Q: Which surface does this two-helix minibinder cover? The target is a nuclear transport factor 2 domain protein from an unclassified Rutstroemia.

Target: MNEPTEETQADVAAKAADVFVESFYDALNSPSGRSRLTSFYIKPSTLAPAEATITLNGNIIPNPAALQEMFEKKIEKTSYDAQSYDAHVINTNYNIGVEEGKLAGERDGSKMSIVVIVNGAVKYTSKNGDEGDERAFVENFVLVPNMEARNPKAPKGIRKWLIQSQIFRLVV

Starting binder: MTEEEELERLLVRAKIASLRVLLRRARRRGGPDDPEERRREAEAVAAMVEASRELYEQLRRRRRR

Computed backbone of the complex, before any changes:
Amino acid sequence: MNEPTEETQADVAAKAADVFVESFYDALNSPSGRSRLTSFYIKPSTLAPAEATITLNGNIIPNPAALQEMFEKKIEKTSYDAQSYDAHVINTNYNIGVEEGKLAGERDGSKMSIVVIVNGAVKYTSKNGDEGDERAFVENFVLVPNMEARNPKAPKGIRKWLIQSQIFRLVV
Amino acid sequence: MTEEEELERLLVRAKIASLRVLLRRARRRGGPDDPEERRREAEAVAAMVEASRELYEQLRRRRRR
């Protein structure tokens, strides 16, 4: 009885994807955003110690900090264009890292997990300065609730949804 | 089959392929390392890449017109 309606599930997932896709790729497209990339990801805790699962072109990235370092140090200039995305609810009551007294579902859809599937293009700028190769990509995310955002004292603008799992593939 | 019907087919196929990859990763999260499941995930990823490539090529072809 605590499950969100199908309409609420669809509305929440669509809004989550809209906000997430815009902010994530804007962050990748700017140096200042890249320095805060870890803020998009789950943080390990006593109740949920596992890091986010991240794979880039078949390479396992051990944690969000390693991914951020890679973007800051090794990836020169890239411009991501998220051309289409779709969102699906896969769990209406997400409870990993949740205290035993708070396991009940929420009808407002705030405790769901959501798949976001993104297709788009990325352009790389070579060290020679003008190679504008456009490469197609697919990127898939599992988004889970940010439990800190559910705190009444949470800062304004805190992210409501965090990446638990991410797979990026160039498809050229 | 019309171009619009083919595009819709490619979109659905790419989405399903991506969902299959994500579902396999979700099943493996926190579980023991299983070489057979890693191989099956790699196969699912390859299928996702191929479906997405075909979708991208169809979209690029339409832009030329």

A: It covers a face made mostly of strands, where the target's Val115, Ile117, Val138 and Val171 lie among polar residues such as Asp86, Asn140 and Arg169. All structures and binding effects here are computed and would need experimental confirmation. Each variant is compared with the parent, the best design so far.

Q: What does lysine in place of the binder's Ser52 do?

A: Ser52 rests against the target's Val138. The mutation is predicted to impair binding and is not kept. No reliable pose emerges, perhaps because a long, charged side chain fits poorly there.

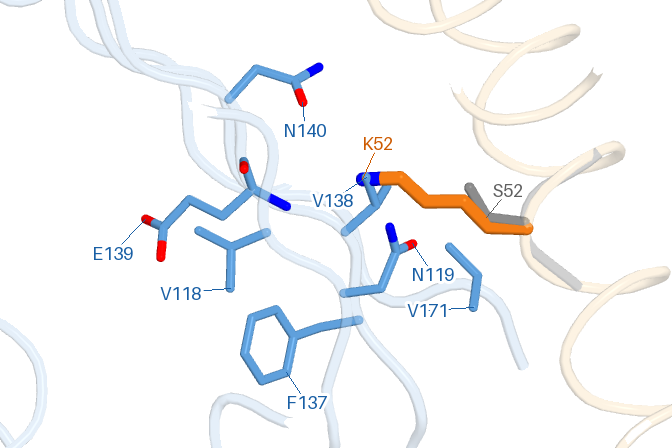
Lysine in place of Ser52, overlaid on the parent's pose near Asn119 and Val138, with the old side chain gray, the new one orange and target residues blue. In every panel, a dashed line is a polar contact in that particular model; the discussion ignores those that don't recur across predictions.

Q: And threonine in place of Val45?

A: Val45 lies against the target's Arg169. Predicted binding is essentially unchanged, so the parent stays. Threonine, similar in shape, keeps that contact.

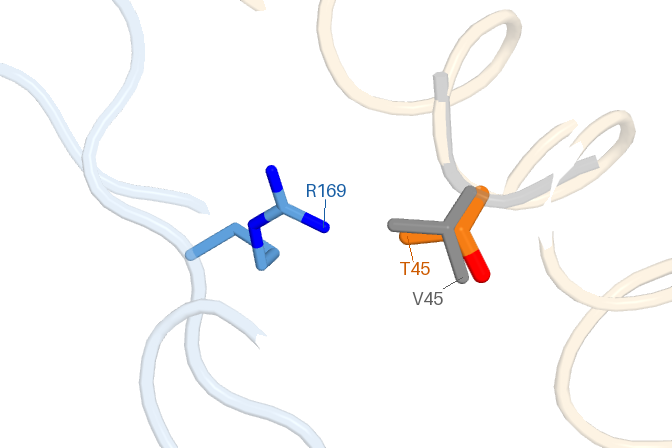
Threonine in place of Val45, beside the target's Arg169.

Q: How does valine in place of Leu22 fare?

A: Leu22 touches the target's Val115 and Asn140. This variant is far superior by the score and becomes the parent. Valine keeps both partners, and the binder's Leu19 gains the target's His88. That contact also appears with Thr45, without benefit, so the likelier explanation is that a shorter side chain seats the helix better.

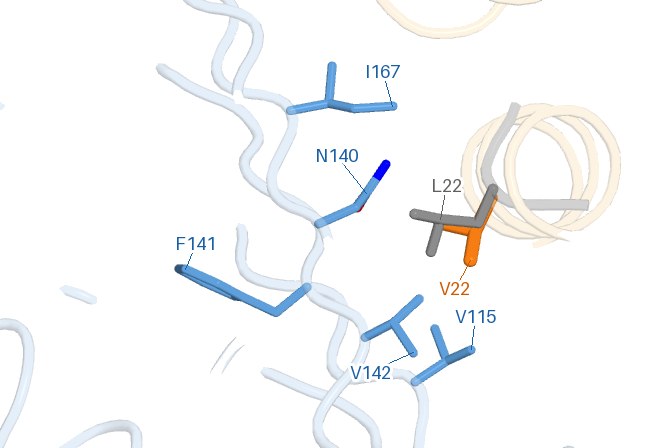
Valine in place of Leu22, near the target's Val115 and Asn140.

Q: What about asparagine in place of Ser52, with tryptophan in place of Tyr56?

A: Ser52 now contacts the target's Val138 and Val171, while Tyr56 meets Ala136 and Val172. The pair is predicted to impair binding severely and is dropped. The pose becomes uncertain; either larger side chain might crowd the interface.

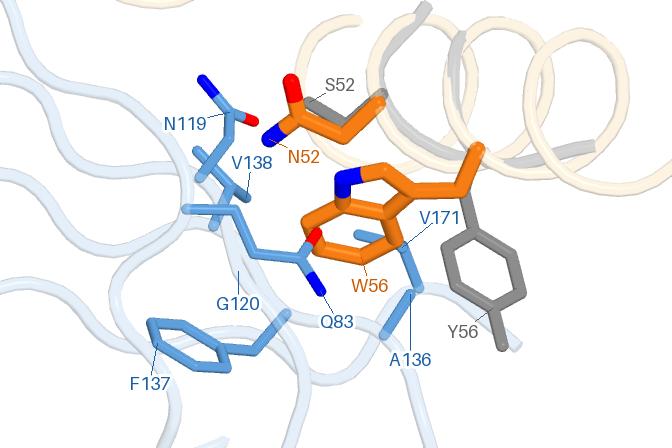
Asparagine in place of Ser52 and tryptophan in place of Tyr56, overlaid on the parent's pose near the target's Ala136 and Val138.

Q: Isoleucine in place of Val22, with lysine in place of Met48?

A: Val22 sits on the target's Val115 and Asn140, and Met48 on Val138 and Arg169. Far inferior by the score, this variant is discarded. It has no dependable pose. Extra bulk at 22 or a positive charge beside Arg169 could be responsible.

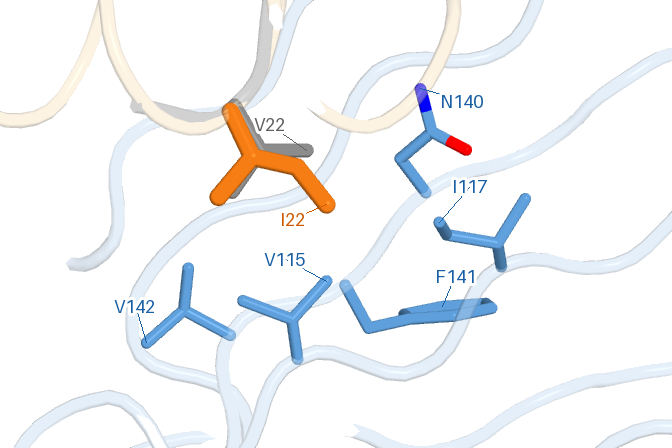
Isoleucine in place of Val22, overlaid on the parent's pose near the target's Val115 and Asn140.

Q: What follows from arginine in place of Leu11?

A: Leu11 has no lasting contact with the target. The mutation is predicted to improve binding and is carried forward. Arginine only grazes the target's Ser84, which explains little, though attraction to nearby Asp86 may help.

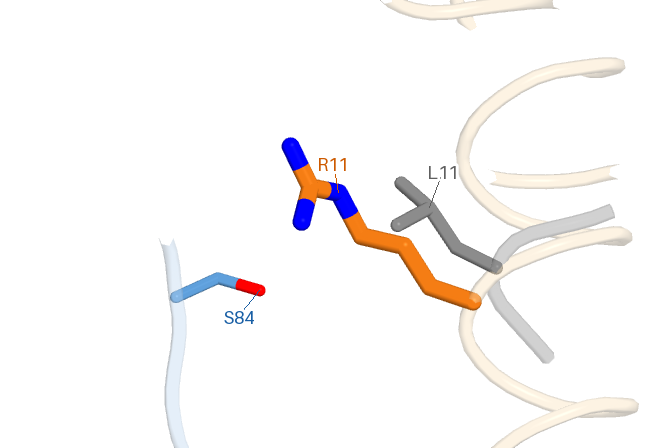
Arginine in place of Leu11, near the target's Ser84.

Q: Take lysine in place of Arg29, leucine in place of Val49 and leucine in place of Arg62.

A: Arg29 hydrogen-bonds to the target's Thr53 and Glu51 backbone and touches Gln164. Val49 meets Arg169 and Val171, while Arg62 has no regular partner. The combination is superior by the score, making it the parent. Lys29 and Leu62 make no stable contacts, and Leu49 keeps valine's partners. The binder's Leu55 gains the target's Asn119 and Tyr56 bonds to Glu134, while Val21 and Arg25 lose contacts. The second helix may sit better, but no single mutation can be credited.

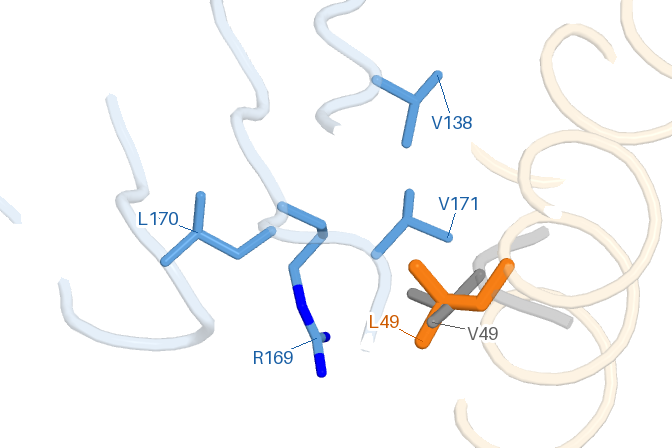
Leucine in place of Val49, beside the target's Arg169 and Val171.

Q: How about arginine in place of both Lys15 and Leu49, with glutamate in place of Leu55?

A: Lys15 lies on the target's Asp86 and His88, Leu49 on Arg169 and Val171, and Leu55 on Asn119. Together these are predicted to impair binding greatly, and none is kept. No trustworthy pose results. Putting charges where two leucines pack is a plausible cause, though Arg15 may contribute.

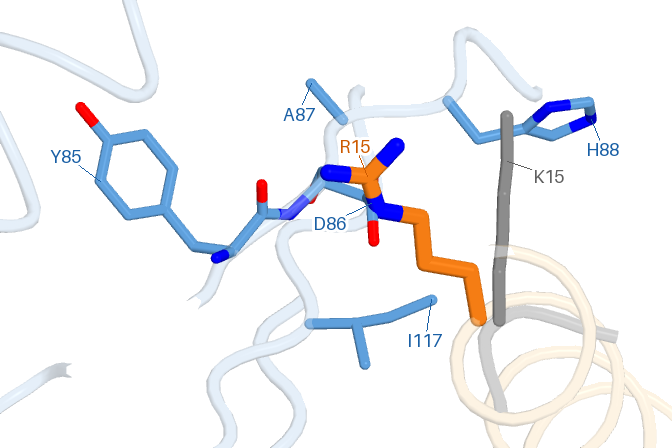
Arginine in place of Lys15, overlaid on the parent's pose near the target's Asp86 and His88.

Q: Tyrosine in place of Val22, with glutamine in place of Arg25?

A: Val22 contacts the target's Val115 and Asn140. Arg25 touches Ile167 and hydrogen-bonds to Thr53, Thr55 and the Gln166 backbone. By the score the variant is much inferior, so the parent stands. Tyrosine reaches the target's Ile90, Val115 and Val142, but glutamine only brushes Ile167, and the binder's Met48 loses Arg169. The lost bonds, the ring's bulk or both probably matter.

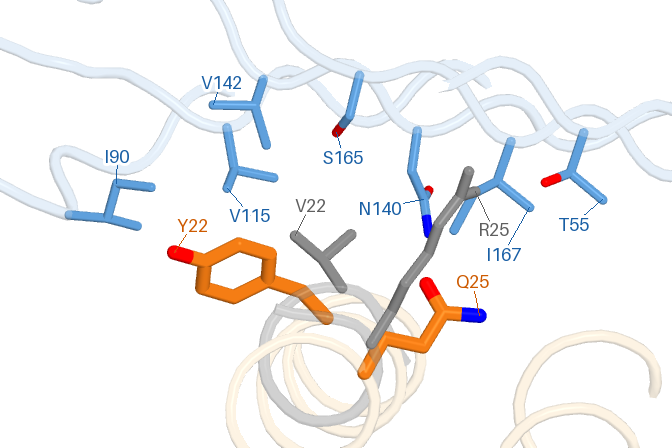
Tyrosine in place of Val22 and glutamine in place of Arg25, near the target's Thr55, Val115 and Ile167.

Q: Consider arginine in place of both Lys15 and Glu36, with tyrosine in place of Arg63.

A: Lys15 rests on the target's Asp86 and His88, Glu36 has no steady partner, and Arg63 forms a salt bridge with Glu134. This set is predicted to impair binding sharply and is rejected. Its pose is unresolved. Suspicion falls on the lost bridge and on Arg15, shared with another much inferior variant, but neither is isolated.

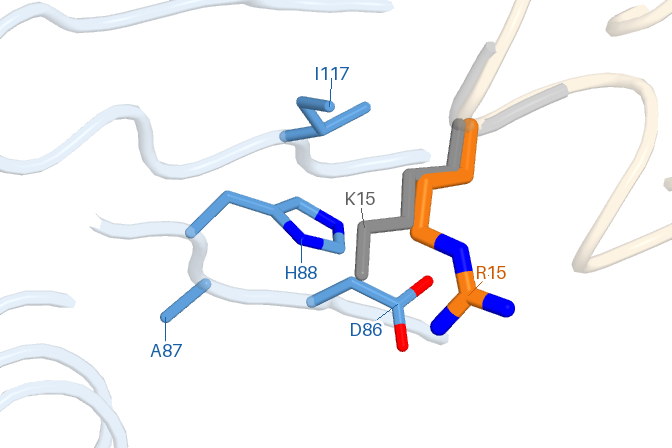
Arginine in place of Lys15, near the target's Asp86, His88 and Ile117.

Q: What of glutamine in place of Arg11, with leucine in place of Val22?

A: Arg11 now hydrogen-bonds to the target's Ser84, and Val22 meets Val115 and Asn140. The result, far inferior by the score, is set aside. It lacks a credible pose, plausibly because it removes two residues that each helped when introduced alone.

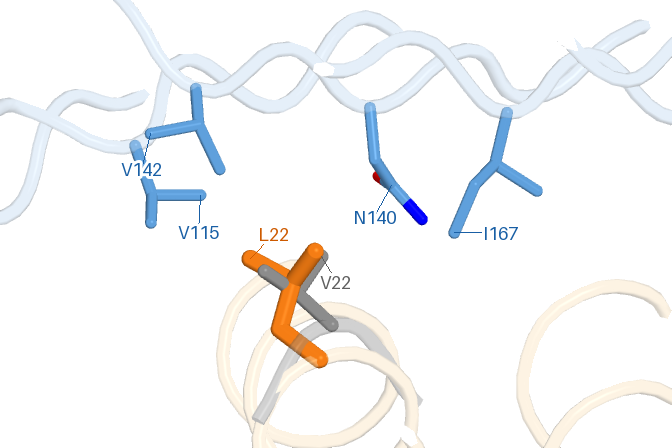
Leucine in place of Val22, overlaid on the parent's pose near the target's Val115 and Asn140.

Q: Phenylalanine in place of Leu23, with valine in place of Leu49?

A: Leu23 skims the target's Ile90, and Leu49 contacts Arg169 and Val171. The mutations are predicted to impair binding substantially and are not retained. Phenylalanine presses against Ile90 and valine keeps leucine's partners, so the contacts do not explain the drop.

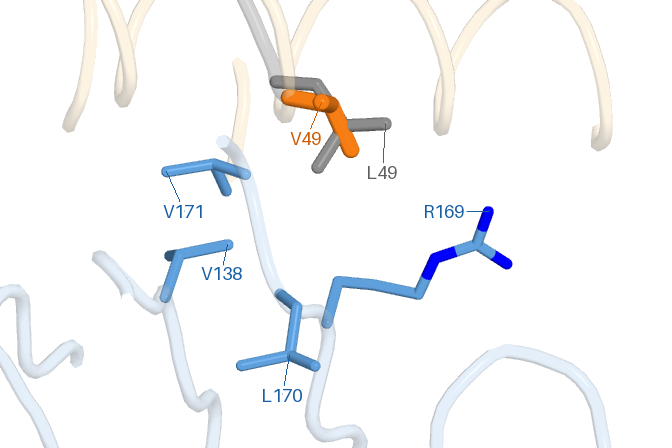
Valine in place of Leu49, beside the target's Arg169 and Val171.

Q: What happens with methionine in place of Ser52?

A: Ser52 now hydrogen-bonds to the target's Asn119, alongside Val138 and Val171. Methionine is far inferior by the score, so serine stays. The pose cannot be trusted. Every larger residue tried here, charged, polar or nonpolar, accompanies a decline, which suggests limited room.

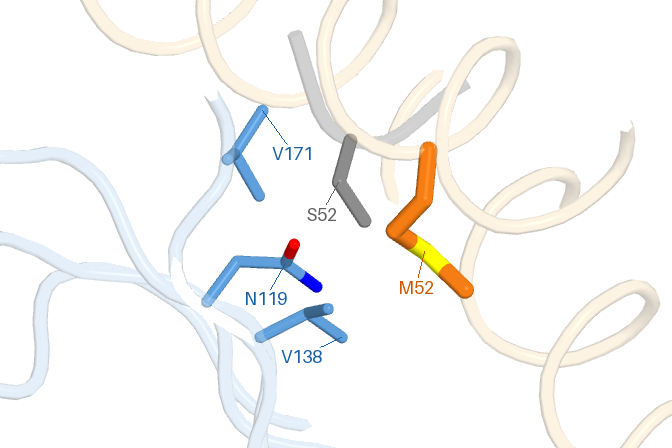
Methionine in place of Ser52, overlaid on the parent's pose near the target's Asn119, Val138 and Val171.

Q: And tyrosine in place of Glu41, with glutamine in place of Arg60?

A: Neither original residue touches the target consistently. The pair is predicted to improve binding and joins the parent. Gln60 hydrogen-bonds to the target's Gln83, while Tyr41 grazes Ile167. The binder's Arg25 regains bonds to Ser165 and the Thr53 backbone, and Tyr56 picks up Gly120. These additions may explain the gain, which could come from either mutation.

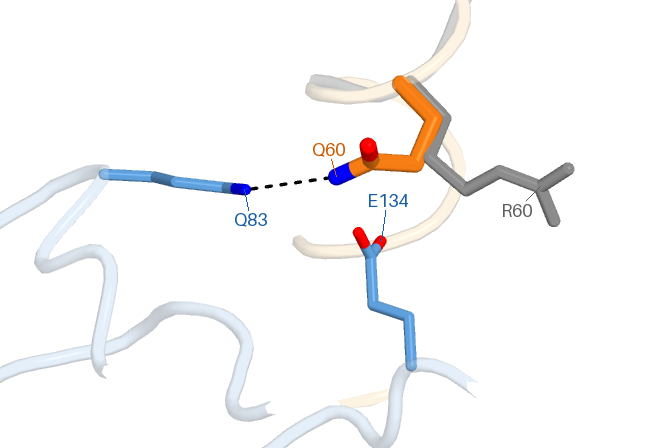
Glutamine in place of Arg60, near the target's Gln83 and Glu134.

Q: Glutamine in place of Arg11, with tryptophan in place of Leu49?

A: Arg11 bonds to the target's Ser84 and now forms a salt bridge with Asp86; Leu49 meets Arg169 and Val171. The variant is inferior by the score and is not adopted. Glutamine keeps Ser84 but loses the bridge, and tryptophan trades Arg169 for Val172. The binder's Val45 gains Arg169, while Tyr56 loses Gly120. Lost charge pairing or added bulk could be the cause.

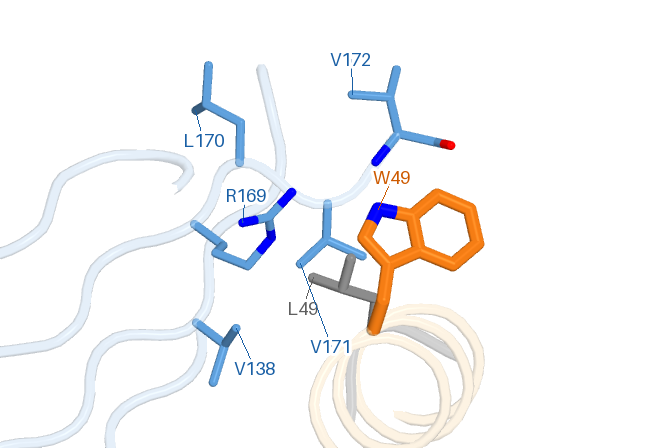
Tryptophan in place of Leu49, near the target's Arg169, Val171 and Val172.

Q: What about aspartate in place of Glu3, with isoleucine in place of Leu19?

A: Glu3 has no regular partner, while Leu19 touches the target's His88, Val115 and Ile117. Predicted binding hardly moves, and the parent remains. Asp3 stays uninvolved and Ile19 keeps only His88. The binder's Lys15 exchanges Ile117 for a bond to the Ala87 backbone, perhaps compensating.

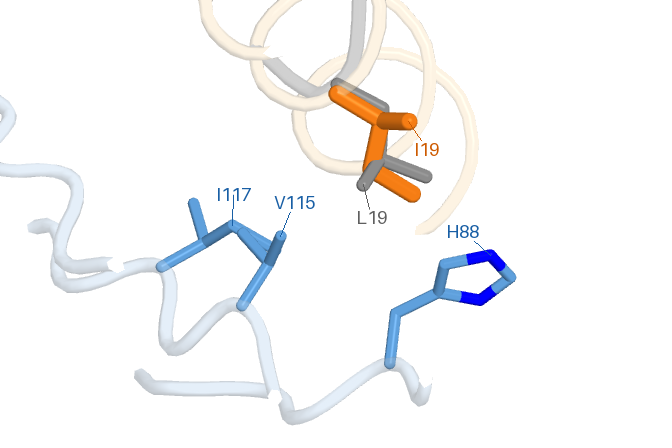
Isoleucine in place of Leu19, near the target's His88, Val115 and Ile117.

Q: Which design is best overall?

A: The parent carrying Arg11, Val22, Lys29, Tyr41, Leu49, Gln60 and Leu62. It is far superior to the start by the score, with a confidently modelled interface.

Final binder: MTEEEELERLRVRAKIASLRVVLRRARRKGGPDDPEERRRYAEAVAAMLEASRELYEQLQRLRRR

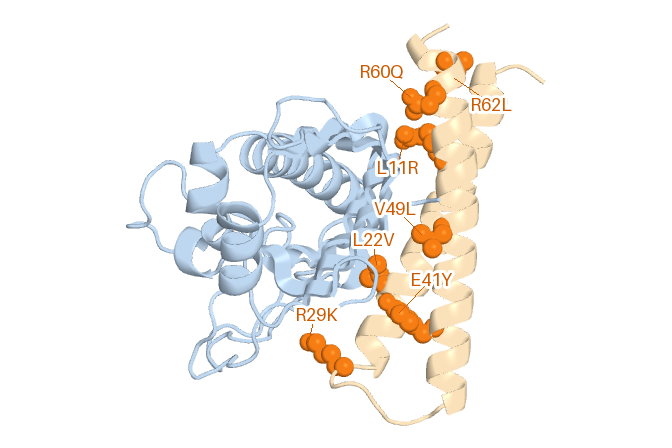
The final complex, with the target pale blue, the binder pale orange and side chains that differ from the start as orange spheres.

Q: What does this target want from a binder?

A: The predictions favor small side chains at two central positions: valine at 22, against the target's Val115 and Asn140, and serine at 52, between Asn119 and Val138. Around them, nonpolar binder residues pack closely: Leu19 on His88, Val115 and Ile117, Met48 on Val138, Leu49 on Arg169 and Val171, and Leu55 on Asn119, with Tyr56 covering Ala136.

Polar binder residues complete the modelled interface. Arg11 pairs with the target's Asp86, Lys15 lies along His88, Ser18 bonds to Asn140, Arg25 to Thr53 and Thr55, Gln60 to Gln83, and Arg63 pairs with Asp81.

The clearest thing to avoid is extra bulk at 22 or 52. The predictions also disfavor charges at 48, 49 and 55, arginine at 15, and replacing the arginines at 11, 25 or 63, though those warnings rest on combined mutations.